# Tuning a minibinder against a DUF6894 domain-containing protein

The target is a DUF6894 domain-containing protein from the Rhizobium/Agrobacterium group.

Target sequence: MTRYFFHISQSGQTVLDHEGDEFASLDDARTNAVKAVRELVAAKIKSGLIILNEHMEVRDEADALRLIISFHEVIEGQLKR

Starting binder sequence: MSEERTKELKELVKKFLEKIKEKGGSGASRIALQLKAFDRELEEFSIEDAEFLLELLEKMDTSKFSFSQQWLYEMLVAQTKFTLEEKKAEAQ

Modelled complex:
């Protein structure tokens, strides 16, 4: 089990996750991160907020950046072309 | 609006904003849960209570908010506005 931290970054500023969560693998942490981004995007859309160039940074206990998940890219993945 | 109800609404706002302040921020999943909990509270509001809550939120002095608090505050304002509009539409 490894602890990962799920931060929200916008325009060089960050909403920090001080608590983190434990996962068996980075793939499990990725699944959690995508789910969380979908939830936040859904809340913003429902409330009429603009989706800015926000992204989720997933970091480990050493503060090493392991994943970046763009809010825009998650939305684009749900749109038909 | 009674003084007792006013105090209750102020405490509700304080509760949600203080959670993020006390911990210096919550993980994205936990923020999403807090927003859903806030939305559930709003569903039980009368139109009058929701209007008053929006007024309280908009009159808050946000000049000392951290980025995390400002980010959450904007979500709470937006949710309150949307729910109020929805309640007014349903009352027609």
């Amino acid at each position: 089990m490894t602890r990962y931290f799920f931060h929200i970054s916008q325009s060089g500023q960050t909403v920090l996750d001080h608590e983190g969560d434990e996962f068996a693998s980075l793939d499990d942490a990725r699944t959690n991160a995508v789910k969380a981004v979908r939830e936040l995007v859904a809340a913003k859309i429902k409330s009429g907020l603009i989706i800015l160039n926000e992204h989720m940074e997933v970091r480990d206990e050493a503060d090493a950046l392991r994943l970046i998940i763009s809010f825009h890219e998650v939305i684009e993945g749900q749109l038909k072309r | 609006m009674s003084e007792e109800r006013t105090k209750e609404l102020k405490e509700l706002v304080k509760k949600f904003l203080e959670k993020i302040k006390e911990k210096g921020g919550s993980g994205a999943s936990r923020i999403a849960l807090q927003l859903k909990a806030f939305d559930r509270e709003l569903e039980e509001f009368s139109i009058e209570d929701a209007e008053f809550l929006l007024e309280l939120l908009e009159k808050m002095d946000t000049s000392k908010f951290s980025f995390s608090q400002q980010w959450l505050y904007e979500m709470l304002v937006a949710q309150t506005k949307f729910t109020l509009e929805e309640k007014k539409a349903e009352a027609q």

All structures and effects on binding here are computed rather than measured, so treat them as plausible guesses.

## F67K/Q79N/F82H

This variant changes the binder's fourth helix, where F67 lies against target Q10, Q13, T14 and V15, Q79 grazes target S47, and F82 rests on target K46. In simulations, it is predicted to bind far less favorably than the starting design, which remains the working design. No reliable pose emerges. Losing aromatic surface may be responsible, but the substitutions cannot be judged separately.

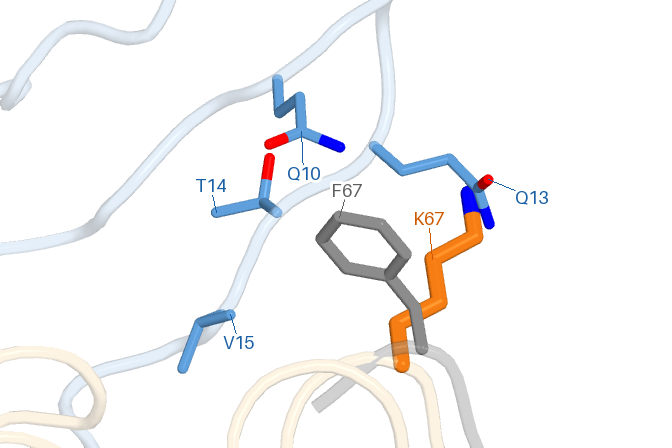
F67K overlaid on the earlier pose, with the old side chain gray, the new one orange, and target Q10, Q13, T14 and V15 blue. The close-ups each come from a single predicted structure, whose polar contacts are dashed; only those that persist from model to model count as bonds in the text.

## F67T

Threonine replaces the ring covering target Q10, Q13, T14 and V15. F67T is predicted to weaken binding. The binder cannot be placed with confidence, but a small polar side chain probably covers too little of this strand surface.

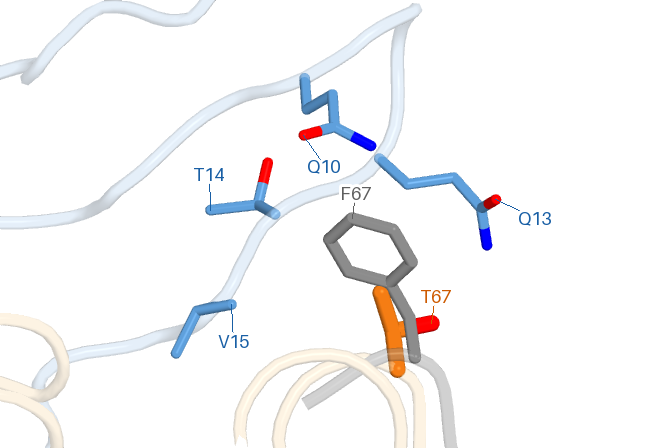
F67T overlaid on the earlier pose, beside target Q10, Q13, T14 and V15.

## F67I

Isoleucine replaces the same ring on the target's strands with a branched aliphatic group. The computed effect on binding is strongly detrimental. The pose is again uncertain, though the result suggests that hydrophobicity alone is insufficient here.

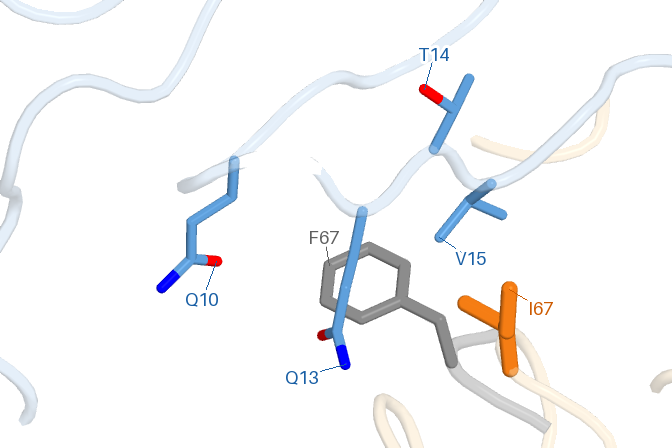
F67I beside target Q10, Q13, T14 and V15.

## L35I

L35, in the binder's second helix, only brushes target L40 and A43. Judged against the working design, the L35I variant's predicted hold is firmer, and the substitution is carried forward. Isoleucine makes the same faint contacts, so they do not explain the gain.

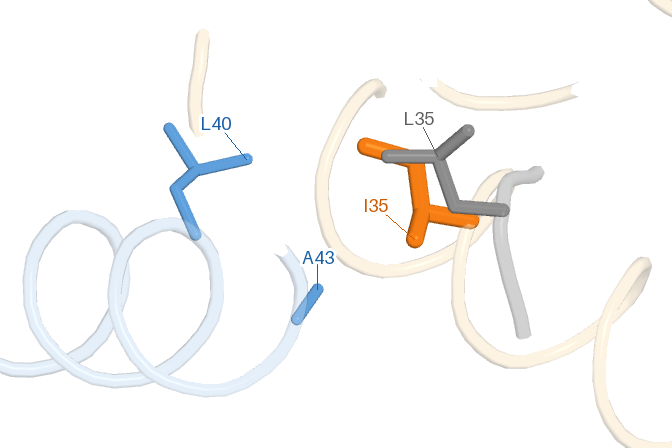
L35I beside target L40 and A43.

## W71Y

In the fourth helix, binder W71 contacts target I8, V15, L40 and K44 and hydrogen-bonds to E54. The prediction classes W71Y as affinity-enhancing, and it joins the working design.

Tyrosine sits against target I8, Q10 and V15 and hydrogen-bonds to both K44 and E54. Its hydroxyl can donate and accept, whereas tryptophan's ring NH only donates, which may suit this pair of opposite charges. Elsewhere, binder M75 shifts from target A43 to L40, S68 eases off target V15, and G27 loses a backbone hydrogen bond to target D17.

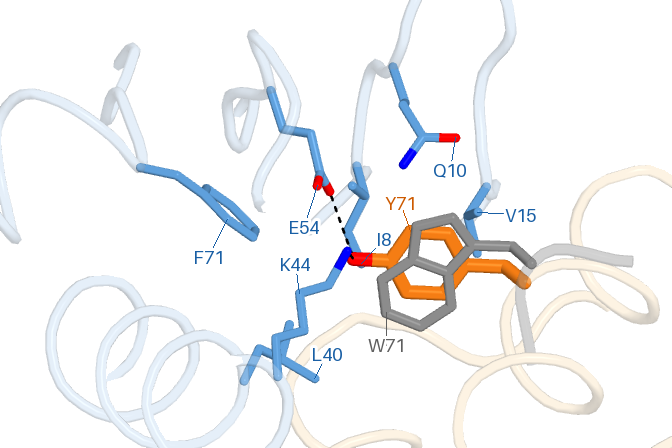
W71Y among target I8, Q10, V15, L40, K44, E54 and F71.

## I35V/M75Y/A78I

Binder I35 skims target A43, M75 meets target L40, K44 and L49, and A78 also touches L49. In simulations, this variant is computed to bind far less favorably than the working design. It yields no dependable pose. Extra bulk at 75 and 78 could crowd target L49, though no single substitution can be blamed.

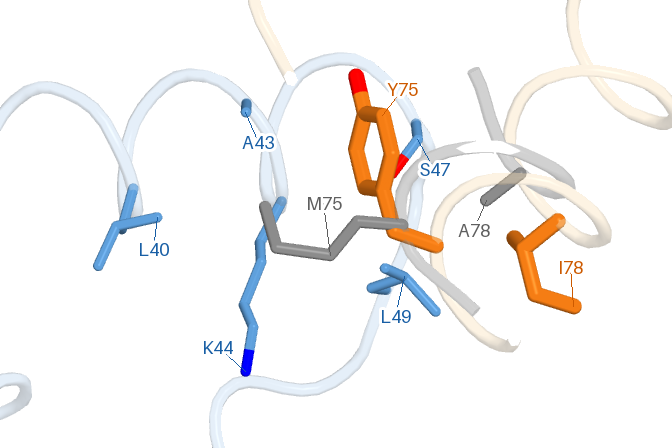
M75Y and A78I near target L40, A43, K44, S47 and L49.

## T6K/S68A/F82H

Binder T6, in the first helix, has no lasting target contact, S68 grazes target T14, V15 and L16, and F82 leans on target K46 and S47. Together, the substitutions are expected to weaken binding.

K6 stays unengaged, A68 meets target V15, and H82 keeps the old ring's partners while hydrogen-bonding to the K46 backbone. However, binder A28 loses target M56, and S29 loses its hydrogen bond to target N32. These losses may outweigh the local gains.

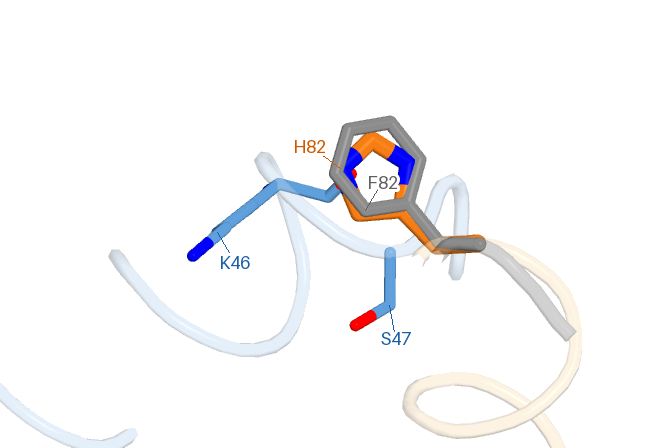
F82H beside target K46 and S47.

## F67H

Histidine puts a smaller, more polar ring where F67 covers target Q10, Q13, T14 and V15. The modelled effect on binding is strongly detrimental. Only the Q13 contact survives. Taken with threonine and isoleucine, this suggests that the patch needs a side chain that is broad, flat and nonpolar.

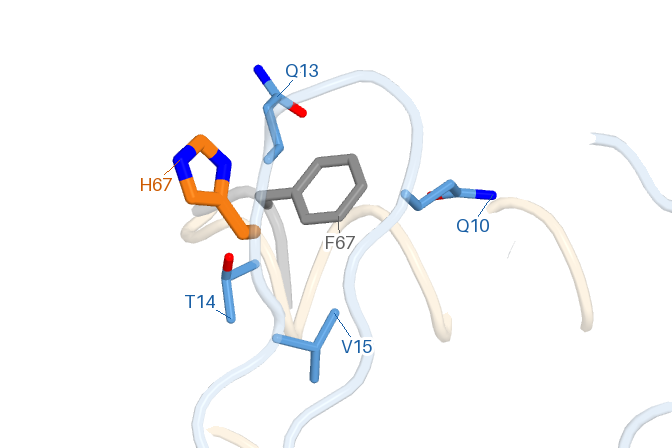
F67H beside target Q10, Q13, T14 and V15.

## E74P

Binder E74, in the fourth helix, makes only glancing contact with target L49. Compared with the working design, the E74P variant's predicted hold is looser. Proline still grazes L49 and binder Y71 gains packing against target E54, but binder S29, M75 and F82 lose contact with target N32, L40 and S47, respectively. Lacking a backbone NH, proline probably distorts the helix.

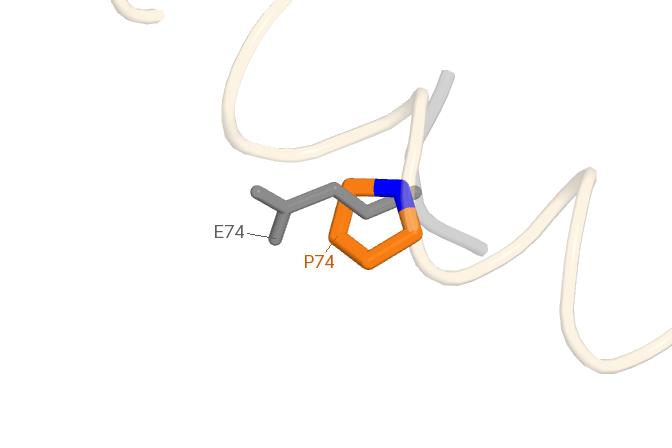
E74P, with no target residue close enough to draw.

## G27R

G27, in a binder loop, lightly touches target F6, L16 and D17. G27R is computed to be affinity-reducing. Arginine finds no steady partner, while neighboring A28 loses its backbone hydrogen bond to target F6 and its contact with M56. Binder S29 also releases target N32. Glycine may permit a backbone shape that seats the start of the second helix.

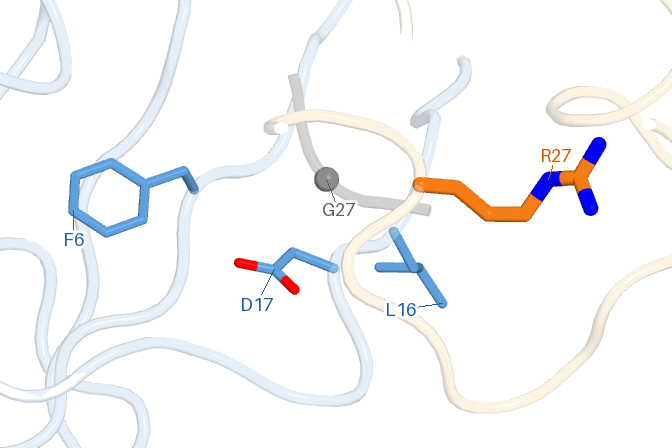
G27R near target F6, L16 and D17.

## G24A/I31T/F67Y

Binder loop residue G24 brushes target H18, I31 in the second helix rests on target L40, and F67 covers target Q10, Q13, T14 and V15. In simulations, this variant is predicted to bind less favorably than the working design.

A24 has no stable contact, and T31 only skims target V15 and L40. Y67 hydrogen-bonds to target Q10 and retains the rest of its patch, but binder Y71 loses Q10. Reduced hydrophobic contact at 31 or competition for Q10 could contribute, and tyrosine's own effect remains unknown.

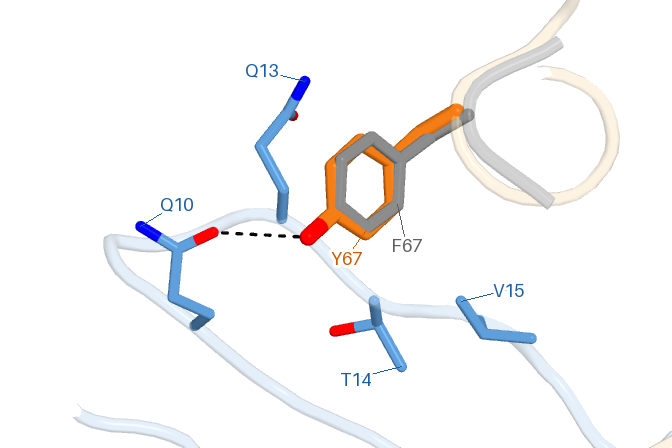
F67Y beside target Q10, Q13, T14 and V15.

## S29L/M75L/Q79L

Binder S29, in the second helix, hydrogen-bonds to target N32, M75 contacts target L40, K44 and L49, and Q79 just reaches target S47. The three leucines are predicted to strengthen binding, and all enter the working design.

L29 nestles among target F6, D21, F23 and N32, L75 keeps only target L49, and L79 lies against target A43 and S47. Binder A28 and A32 also gain target F6 and A36, respectively. Burying more nonpolar surface plausibly repays the lost hydrogen bond, though the credit belongs to the set.

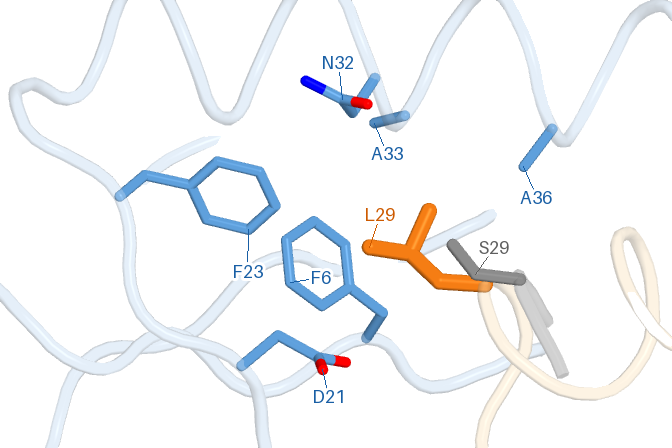
S29L among target F6, D21, F23, N32, A33 and A36.

## F82Y

This substitution adds a hydroxyl to the ring resting on target K46 and S47. Its predicted effect on binding is about neutral, so F82 stays. Tyrosine keeps both partners, although binder L79 loses target S47. The shared ring probably does the useful work.

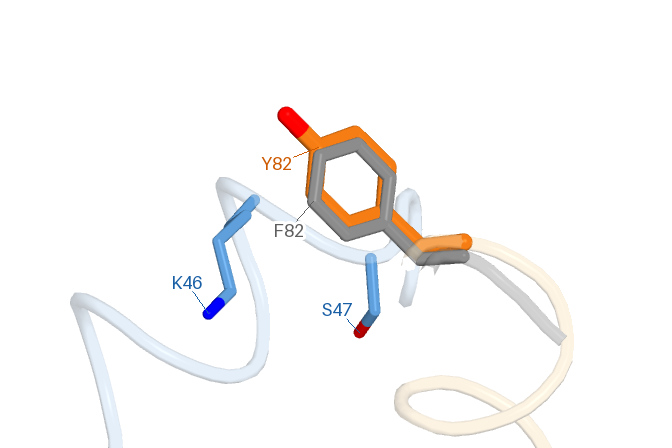
F82Y beside target K46 and S47.

## R30K

In the second helix, binder R30 lies along target E19, forms salt bridges with E19 and D21, and hydrogen-bonds to the G20 backbone. Against the working design, the R30K variant's modelled hold is neither clearly firmer nor looser, and R30 is retained. Lysine preserves only the salt bridges, suggesting that positive charge matters most at this acidic patch.

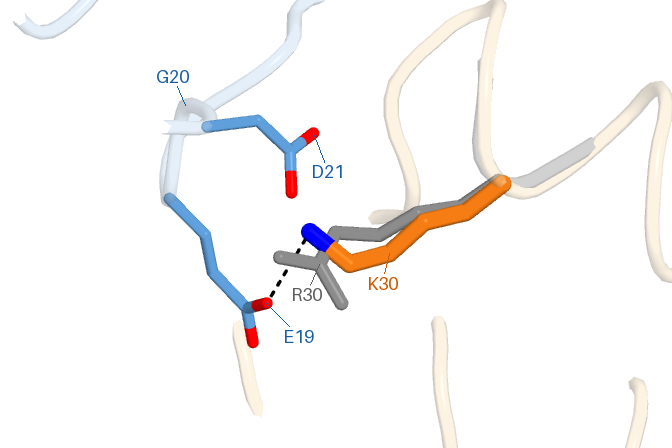
R30K beside target E19, G20 and D21.

## K21L

Binder K21, in the first helix, has no persistent target contact. The prediction classes K21L as roughly affinity-neutral, and it is not kept. Binder S68 gains contact with target V15, but the leucine itself remains unengaged, which likely explains the lack of effect.

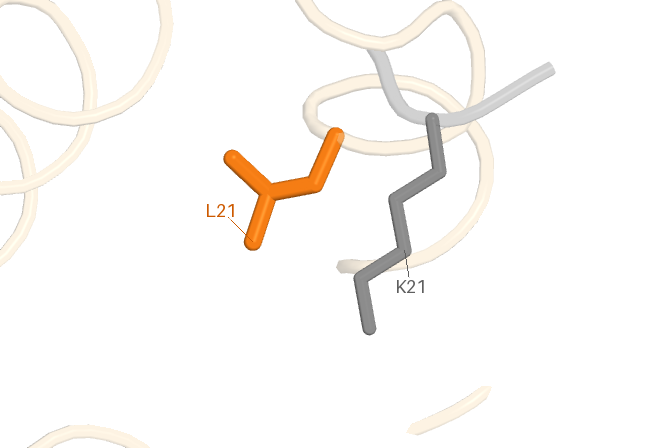
K21L with the old binder overlaid on the new pose and no target residue close enough to draw.

## L29S/Y71W/F82N

This variant restores two starting residues and puts asparagine at 82. Beforehand, binder L29 contacts target F6, D21, F23 and N32, Y71 hydrogen-bonds to target K44 and E54, and F82 covers target K46 and S47. From simulations of the complex, the variant is expected to bind far less favorably than the working design.

S29 offers only a hydrogen bond to target N32. W71 touches target K44 without hydrogen-bonding to it, N82 loses target K46, and binder L75 moves from target L49 to A43. Any of these changes may contribute.

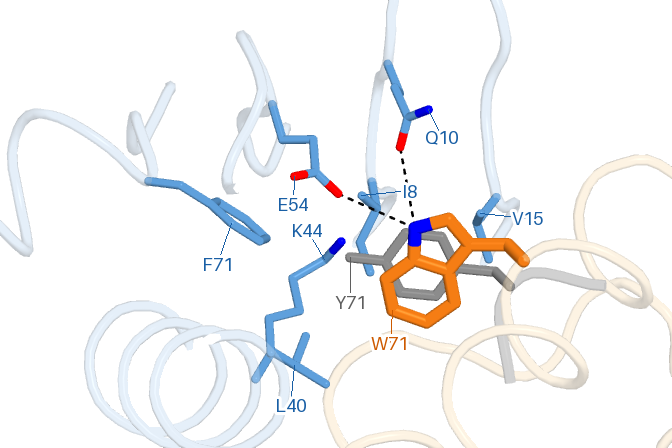
Y71W among target I8, Q10, V15, L40, K44, E54 and F71.

## A78L

Binder A78 sets its methyl group against target L49. A78L is predicted to weaken binding greatly. Leucine reaches target S47 and L49, but binder L75 loses L49, and binder L79 and F82 both lose S47. New packing of binder Y71 on target K44 and L79 on target K46 does not compensate. The larger side chain seems to displace its neighbors, consistent with the earlier variant containing A78I.

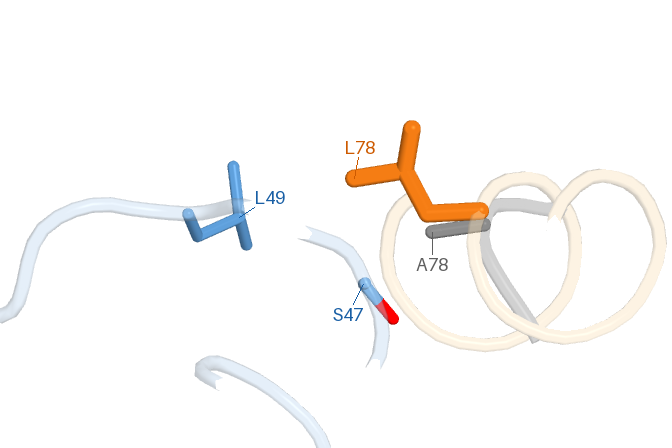
A78L beside target S47 and L49.

## S29L/L35I/W71Y/M75L/Q79L

The working design with these substitutions is the best overall. It is predicted to bind far better than the starting design, with a confidently modelled interface.

Final binder sequence: MSEERTKELKELVKKFLEKIKEKGGSGALRIALQIKAFDRELEEFSIEDAEFLLELLEKMDTSKFSFSQQYLYELLVALTKFTLEEKKAEAQ

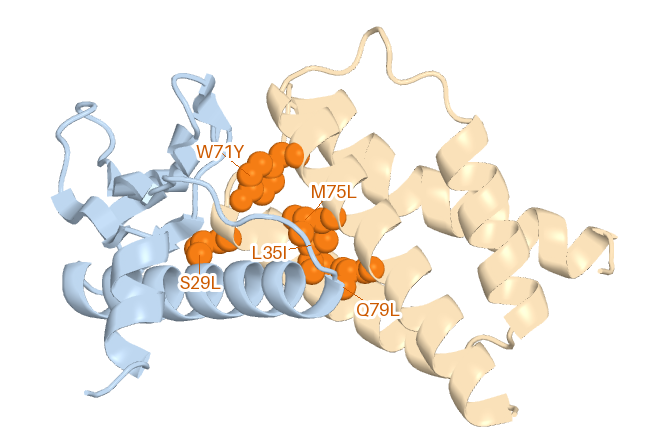
The whole final complex, with the target pale blue, the binder pale orange, and side chains that differ from the start as orange spheres.

## What this target wants from a binder

The predictions favor an interface carried by the binder's second and fourth helices. On the second, A28 pairs its backbone with target F6, a nonpolar leucine at 29 meets target F6 and F23, and arginine or lysine at 30 complements target E19 and D21. Binder D39 adds a salt bridge to target K46, and isoleucine is preferred to leucine at 35 for unclear reasons.

On the fourth, they favor phenylalanine at 67 over the target's strands, tyrosine at 71 bridging target K44 and E54, a small side chain at 78, and phenylalanine or tyrosine at 82. Leucines at 29, 75 and 79 are supported as a group.

The predictions argue against smaller or aliphatic replacements for binder F67, bulk at 78, proline at 74, and arginine in place of the loop glycine at 27. They also suggest checking every new contact for what it costs elsewhere in the interface.